# Fitting a nanobody to an Xcc1710-like domain

This site on the Xcc1710-like domain-containing protein from Thiohalobacter poses a mixed chemical problem. Hydrophobic side chains lie among acidic groups and an arginine, so a binder has to cover greasy surface without burying charges unpartnered.

Target sequence: MHPGAAGDYLVSMHFAQDTNTGSYAIRGYGPGEIRINEDVYRESLIISATRLSTDWPPETMAELQLEHIDVLLGMEPEILVLGTGASLRFPQAAIMHRVQAAGVGLEVMDTAAACRTFAVLASEDRNVVAALMMI

Starting nanobody: EVQLVESGGGLVQPGGSLRLSCAASGRTSGILATGWFRQAPGQEREFVALIRWFKGTTDYSDSAKGRFTISRDNAKNTVYLQMNSLKPEDTGVYFCAADDGRGPRDAYWGQGTQVTVSS

A model of the two together, with the target as the first chain:
Amino acid sequence: MHPGAAGDYLVSMHFAQDTNTGSYAIRGYGPGEIRINEDVYRESLIISATRLSTDWPPETMAELQLEHIDVLLGMEPEILVLGTGASLRFPQAAIMHRVQAAGVGLEVMDTAAACRTFAVLASEDRNVVAALMMI
Amino acid sequence: EVQLVESGGGLVQPGGSLRLSCAASGRTSGILATGWFRQAPGQEREFVALIRWFKGTTDYSDSAKGRFTISRDNAKNTVYLQMNSLKPEDTGVYFCAADDGRGPRDAYWGQGTQVTVSS
């Protein structure tokens, strides 16, 4: 059974503030903030062409755990971009292995680079999910 | 894949209370939010409440505010809807849905549980 209008309600409520016929685009970034479309965000976030969520807890790489990665993998991205904050930090081996085992391309970089990389990949219509910690 | 099973529906008099449960099993680690929707006969399915997985923030429809409370028990992978001060217009099938972030049409849905509010 596949609910039509009901499925639209759930997605609509989840994206209520950003319903759209277009997509999410990173417009700028700086210390402690990322601009997405017309709004400014000041906490860790997940972004794809069709999804934006601030319900992603790790504010630093030290806080990153497997459960945070599993949420991203559940979105079934082709490419996962992990923005590690102001400077590059590599995740623990268990996290690297989990993403590799899922067959997902993982790109780890500081958040400024991640924002630019997401913008390029999204503009090429690639199935990219970015998880971004603040600079 | 996630399987959702609702329970707790039944017949109740106006002013009564019910507690609905949505038990999730399978690959639950990818869920971003879980919510409740309801559908009365001849009506479109409508949003009731949602709770976000990590931070636990909630949203309610106007008709649910003040009367219904969504909550969760992470150890049991279960989300609850406590419904108080029930009215006949709350009658319908209540569906649990889980959002895994893949896109608008990829939410997981339960089979629903009937709530009937009548004298």
């Amino acid at each position: 059974m596949h609910p039509g209008a009901a499925g639209d309600y759930l997605v609509s409520m989840h994206f209520a503030q950003d319903t759209n016929t277009g997509s999410y685009a990173i417009r700028g970034y700086g210390p402690g903030e990322i601009r997405i479309n017309e709004d400014v965000y000041r906490e860790s976030l997940i972004i794809s062409a069709t999804r934006l969520s601030t319900d992603w807890p790790p504010e630093t790489m030290a806080e990153l755990q497997l459960e945070h990665i599993d949420v991203l993998l559940g979105m079934e991205p082709e490419i996962l971009v992990l923005g590690t904050g102001a400077s590059l930090r590599f995740p623990q081996a268990a996290i690297m292995h989990r993403v590799q085992a899922a067959g997902v391309g993982l790109e780890v970089m500081d958040t400024a680079a991640a924002c630019r990389t997401f913008a390029v990949l999204a503009s090429e219509d690639r199935n990219v999910v970015a998880a971004l910690m603040m600079i | 894949e996630v399987q959702l099973v609702e329970s707790g529906g039944g017949l109740v008099q106006p002013g009564g209370s019910l507690r609905l449960s949505c038990a999730a099993s399978g690959r639950t680690s990818g869920i971003l939010a879980t919510g409740w929707f309801r559908q009365a006969p001849g009506q479109e399915r409508e949003f009731v409440a949602l709770i976000r997985w990590f931070k636990g923030t909630t949203d309610y429809s106007d008709s649910a505010k003040g009367r219904f409370t969504i909550s969760r028990d992470n150890a049991k992978n279960t989300v609850y809807l406590q419904m108080n001060s029930l009215k006949p217009e709350d009658t319908g099938v209540y569906f649990c849905a889980a959002d895994d972030g893949r896109g608008p049409r990829d939410a997981y849905w339960g089979q629903g549980t009937q709530v009937t509010v009548s004298s």

All structures and binding effects here were computed, not measured. Numbering runs sequentially along each chain rather than by an antibody scheme, and every swap was in the nanobody.

Initially, CDR2 gathered around target D55, while framework F37 touched target L10. Nanobody L32 rested on target V71, D99 paired with target R51, and R102 lay against target M75 and E76.

## Candidate 1

For G56→K, A98→T and D99→Q, the prediction was weaker binding than the starting design. In CDR3, glutamine kept a hydrogen bond to target R51 and met target F15, but gave up aspartate's salt bridge and its contacts with target L10 and H14. Nanobody K56 and T98 only grazed the surface. The lost charge pair is my suspect, though it was not isolated.

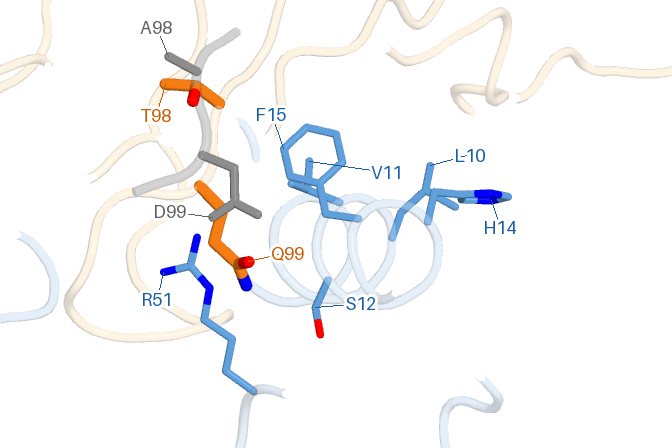
D99→Q and A98→T near target H14, F15 and R51, with old side chains gray, new ones orange and target residues blue. In every panel, a dashed line is a polar contact in that particular model; some don't hold up in repeat predictions, and the text doesn't count them.

## Candidate 2

One would expect the F54→W, D100→N and G101→D variant to bind more weakly than the current lead. In CDR2, tryptophan lost phenylalanine's contact with target V71. In CDR3, N100 gained a backbone hydrogen bond to target R51 and D101 settled against target G74 and M75, but nanobody R102 left target M75 and E76. Either loop could have been responsible.

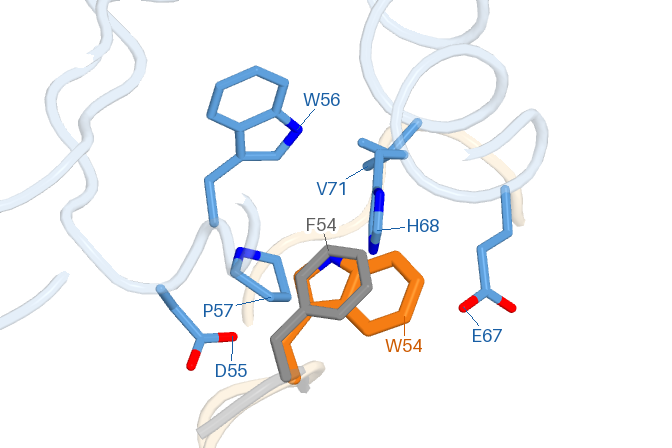
F54→W among target D55, P57, H68 and V71.

## Candidate 3

Incorporating G101→D alone was predicted to reduce affinity. Glycine had only brushed target R51 and M75, whereas aspartate pressed against both. The pose shifted and nanobody R102 lost target M75, suggesting that the added contacts did not repay the cost of accommodating a carboxylate.

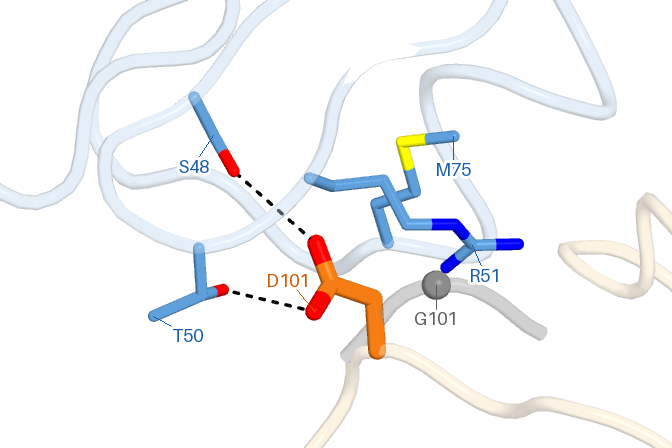
G101→D beside target R51 and M75.

## Candidate 4

With the current lead as the baseline, G101→Q left predicted affinity about level. Glutamine took over contact with target M75 from nanobody R102, and the shifted pose added a salt bridge between nanobody R27 and target E76. Gains and losses may have cancelled, and the starting design stayed.

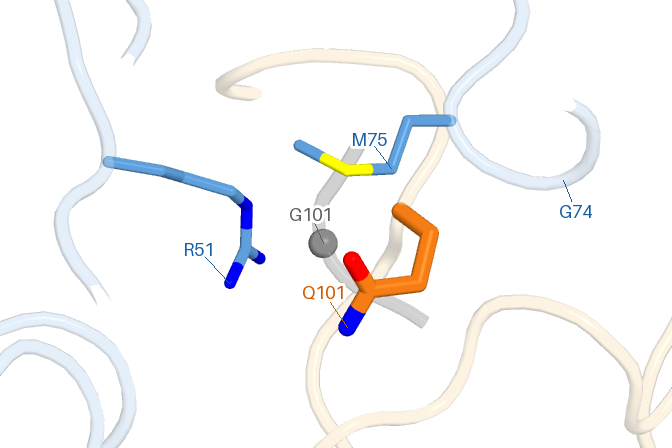
G101→Q beside target R51, G74 and M75.

## Candidate 5

I'd call K55→R, D99→A and R102→L together a heavy loser for predicted binding. Originally, K55 in CDR2 and D99 in CDR3 formed salt bridges with target E43 and R51, respectively, while nanobody R102 covered target M75 and E76. The variant could not be placed reliably, so its contacts cannot show which swap hurt.

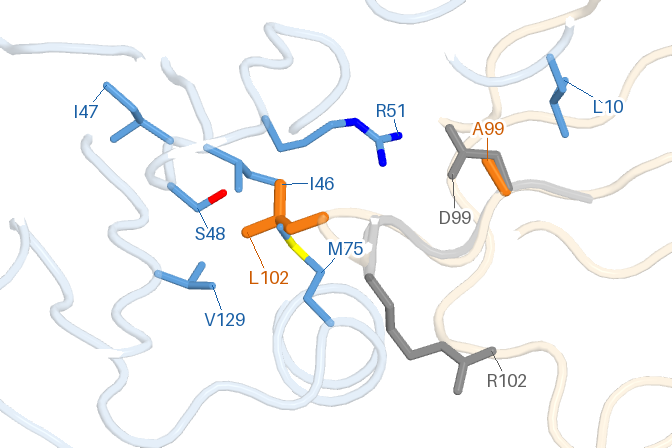
R102→L and D99→A, overlaid on the earlier design's pose, near target L10, R51 and M75.

## Candidate 6

After R27→S, the modelled interface was plausibly less stable. This CDR1 arginine had only skimmed target L73. Serine made no lasting contact and the pose moved, but so small a contact loss hardly explains the result.

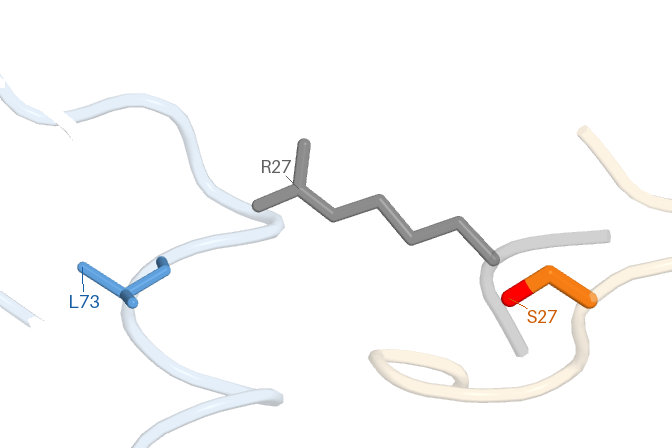
R27→S near target L73.

## Candidate 7

For D100→L, the computed call was greatly improved binding, making this the current lead. Aspartate had sat loosely by target G74 and M75. With leucine the pose shifted, and its backbone hydrogen-bonded to target R51. Nanobody R27 gained a salt bridge to target E76, and R102 in CDR3 bonded to the backbone of target G74.

Removing an unpaired charge beside a nonpolar patch may have let the loops seat better, since the new bonds did not involve leucine's side chain.

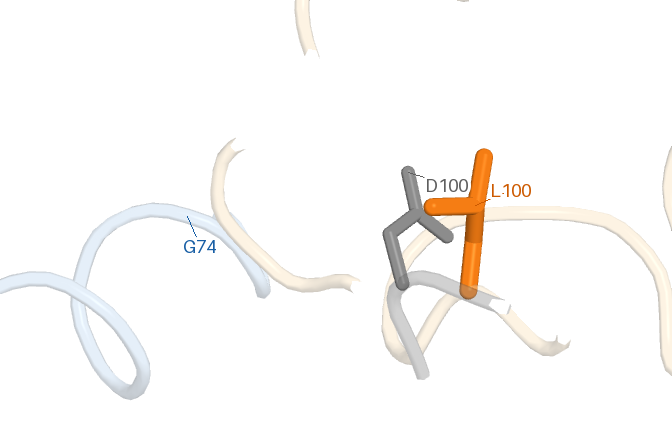
D100→L near target G74.

## Candidate 8

The G101→Y variant would be expected to bind less tightly than the current lead. Tyrosine lay against target I46, R51 and M75, where glycine had made little contact. Those additions do not explain the decline, though losing glycine's backbone freedom might have strained CDR3.

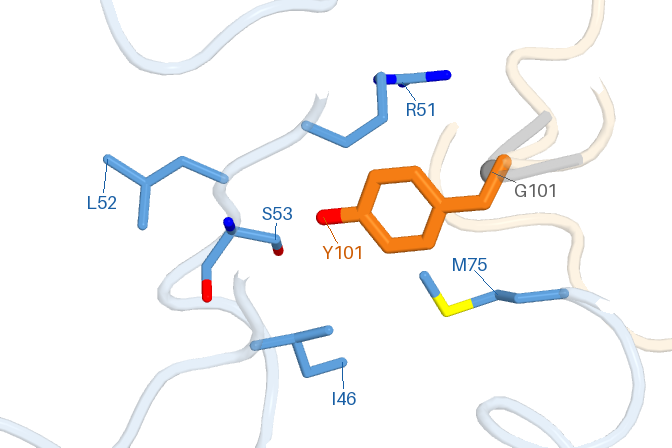
G101→Y among target I46, R51 and M75.

## Candidate 9

Incorporating R52→K was predicted to boost affinity, and it joined D100→L in the current lead. Lysine leaned on target D55 as arginine had, keeping a positive CDR2 residue beside that acid. Nanobody D99 also gained packing against target R51, so the benefit may have been indirect.

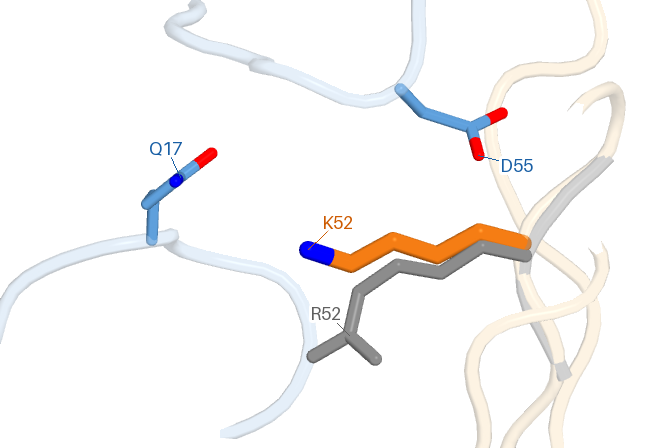
R52→K near target Q17 and D55.

## Candidate 10

Against the current lead, G30→A, K52→R and W53→R raised predicted affinity. All were carried forward, undoing the previous swap. In CDR1, A30 remained peripheral. In CDR2, R52 still touched target D55, and R53 kept tryptophan's backbone hydrogen bond to it. Nanobody L32 traded target R51 for V71, and framework W109 gained a hydrogen bond to target D8.

Extra positive charge may suit this acidic neighbourhood, but no single swap can take the credit.

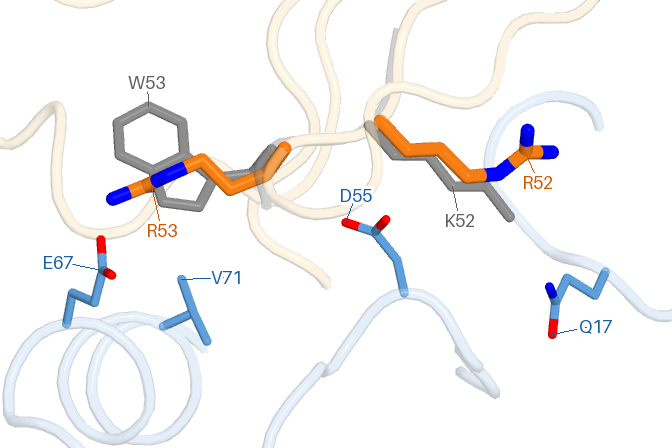
W53→R and K52→R near target D55, E67 and V71.

## Candidate 11

I'd rate D99→W a major loss for predicted binding. Aspartate had touched target F15 and formed a salt bridge with target R51. Tryptophan contacted both but could not pair charges, and nanobody F54 lost target W56. Bulk seems a poor substitute for an acid at this CDR3 position.

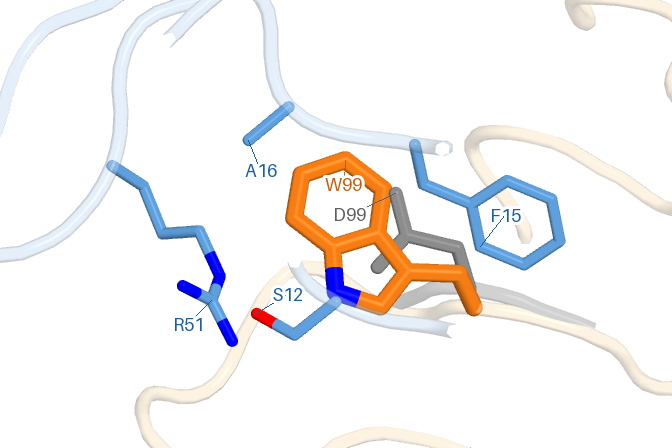
D99→W beside target F15 and R51.

## Candidate 12

With G101→Y retried on the current lead, the interface was predicted to be far less stable. Tyrosine added a backbone hydrogen bond to target R51, which glycine had only brushed. However, nanobody R27, F54 and R102 lost their respective links to target E76, W56 and G74. The large ring apparently disturbed contacts well beyond CDR3.

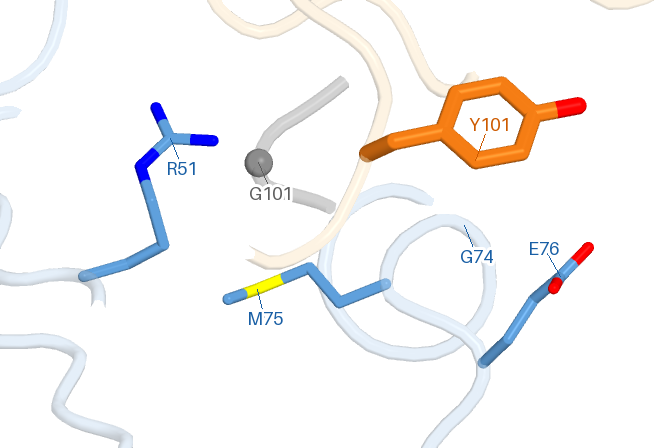
G101→Y near target R51, G74, M75 and E76.

## Candidate 13

For L100→T, the computed call was weakened binding. Both residues only grazed target G74 and M75, yet threonine lost the same surrounding links as candidate 12. This supports the idea that leucine helped position the loops in a way that a smaller, polar side chain could not.

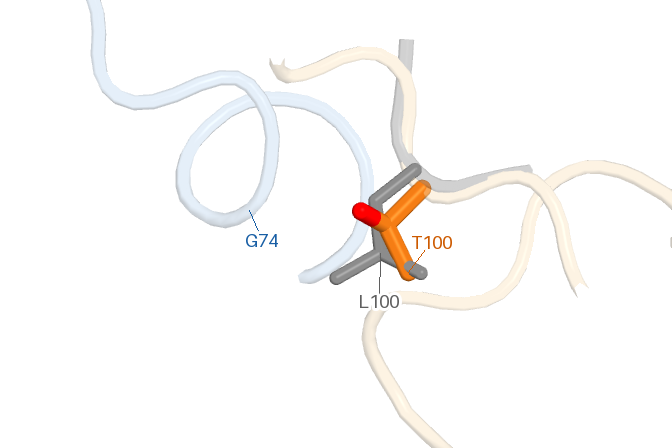
L100→T near target G74.

## Candidate 14

One would expect S29→M to bind about as tightly as the current lead. Serine and methionine both rested against target D70, so a longer hydrophobic side chain apparently offered CDR1 nothing extra beside this acid. The swap was not kept.

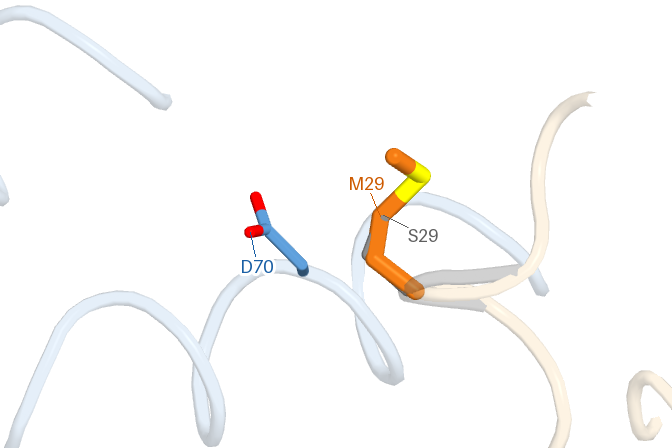
S29→M beside target D70.

## Candidate 15

Incorporating R27→K, F54→Y and R102→H was predicted to reduce affinity sharply. Both arginines had formed salt bridges with target E76. Lysine made no steady contact, and histidine kept its packing and hydrogen bond but not the bridge. In CDR2, tyrosine lost phenylalanine's contacts with target W56 and E67. With every CDR altered, the blame cannot be assigned to one swap.

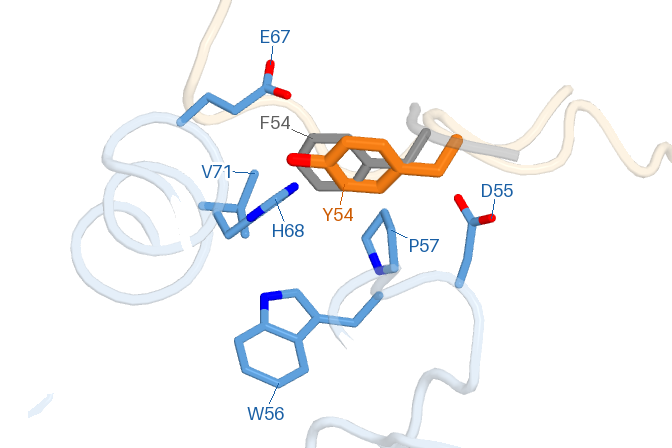
F54→Y among target D55, W56, P57, E67, H68 and V71.

## What this target wants

The best design overall was candidate 10, predicted to bind far better than the start through the net swaps G30→A, W53→R and D100→L.

Final sequence: EVQLVESGGGLVQPGGSLRLSCAASGRTSAILATGWFRQAPGQEREFVALIRRFKGTTDYSDSAKGRFTISRDNAKNTVYLQMNSLKPEDTGVYFCAADLGRGPRDAYWGQGTQVTVSS

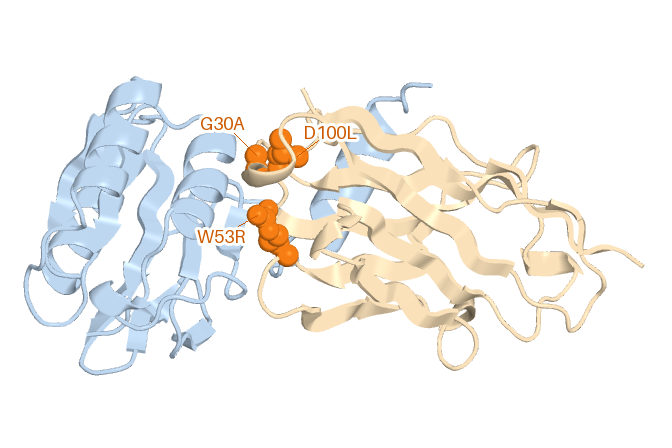
The final complex, with the target pale blue, the nanobody pale orange and side chains that differ from the start as orange spheres.

The predictions favor matched charges: nanobody D99 opposite target R51, K55 opposite target E43, and arginines at 27 and 102 around target E76. They also favor a CDR2 whose backbone at 53–55 hydrogen-bonds to target D55, with nanobody F54 covering the patch around target P57, H68 and V71. Hydrophobic nanobody residues A33, F37, F47 and L50 covered target V11, H14 and F15, though they were never varied.

In CDR3, the predictions favor leucine over aspartate or threonine at 100, and glycine at 101, where glutamine was tolerated in the starting design. They argue against aspartate or tyrosine at 101 and against removing the acid at 99. Replacements at 54, 55 and 102 fared poorly too, but were tried only in combination. Overall, preserving the charge pairs and the seating of the loops appeared to matter more than adding bulk.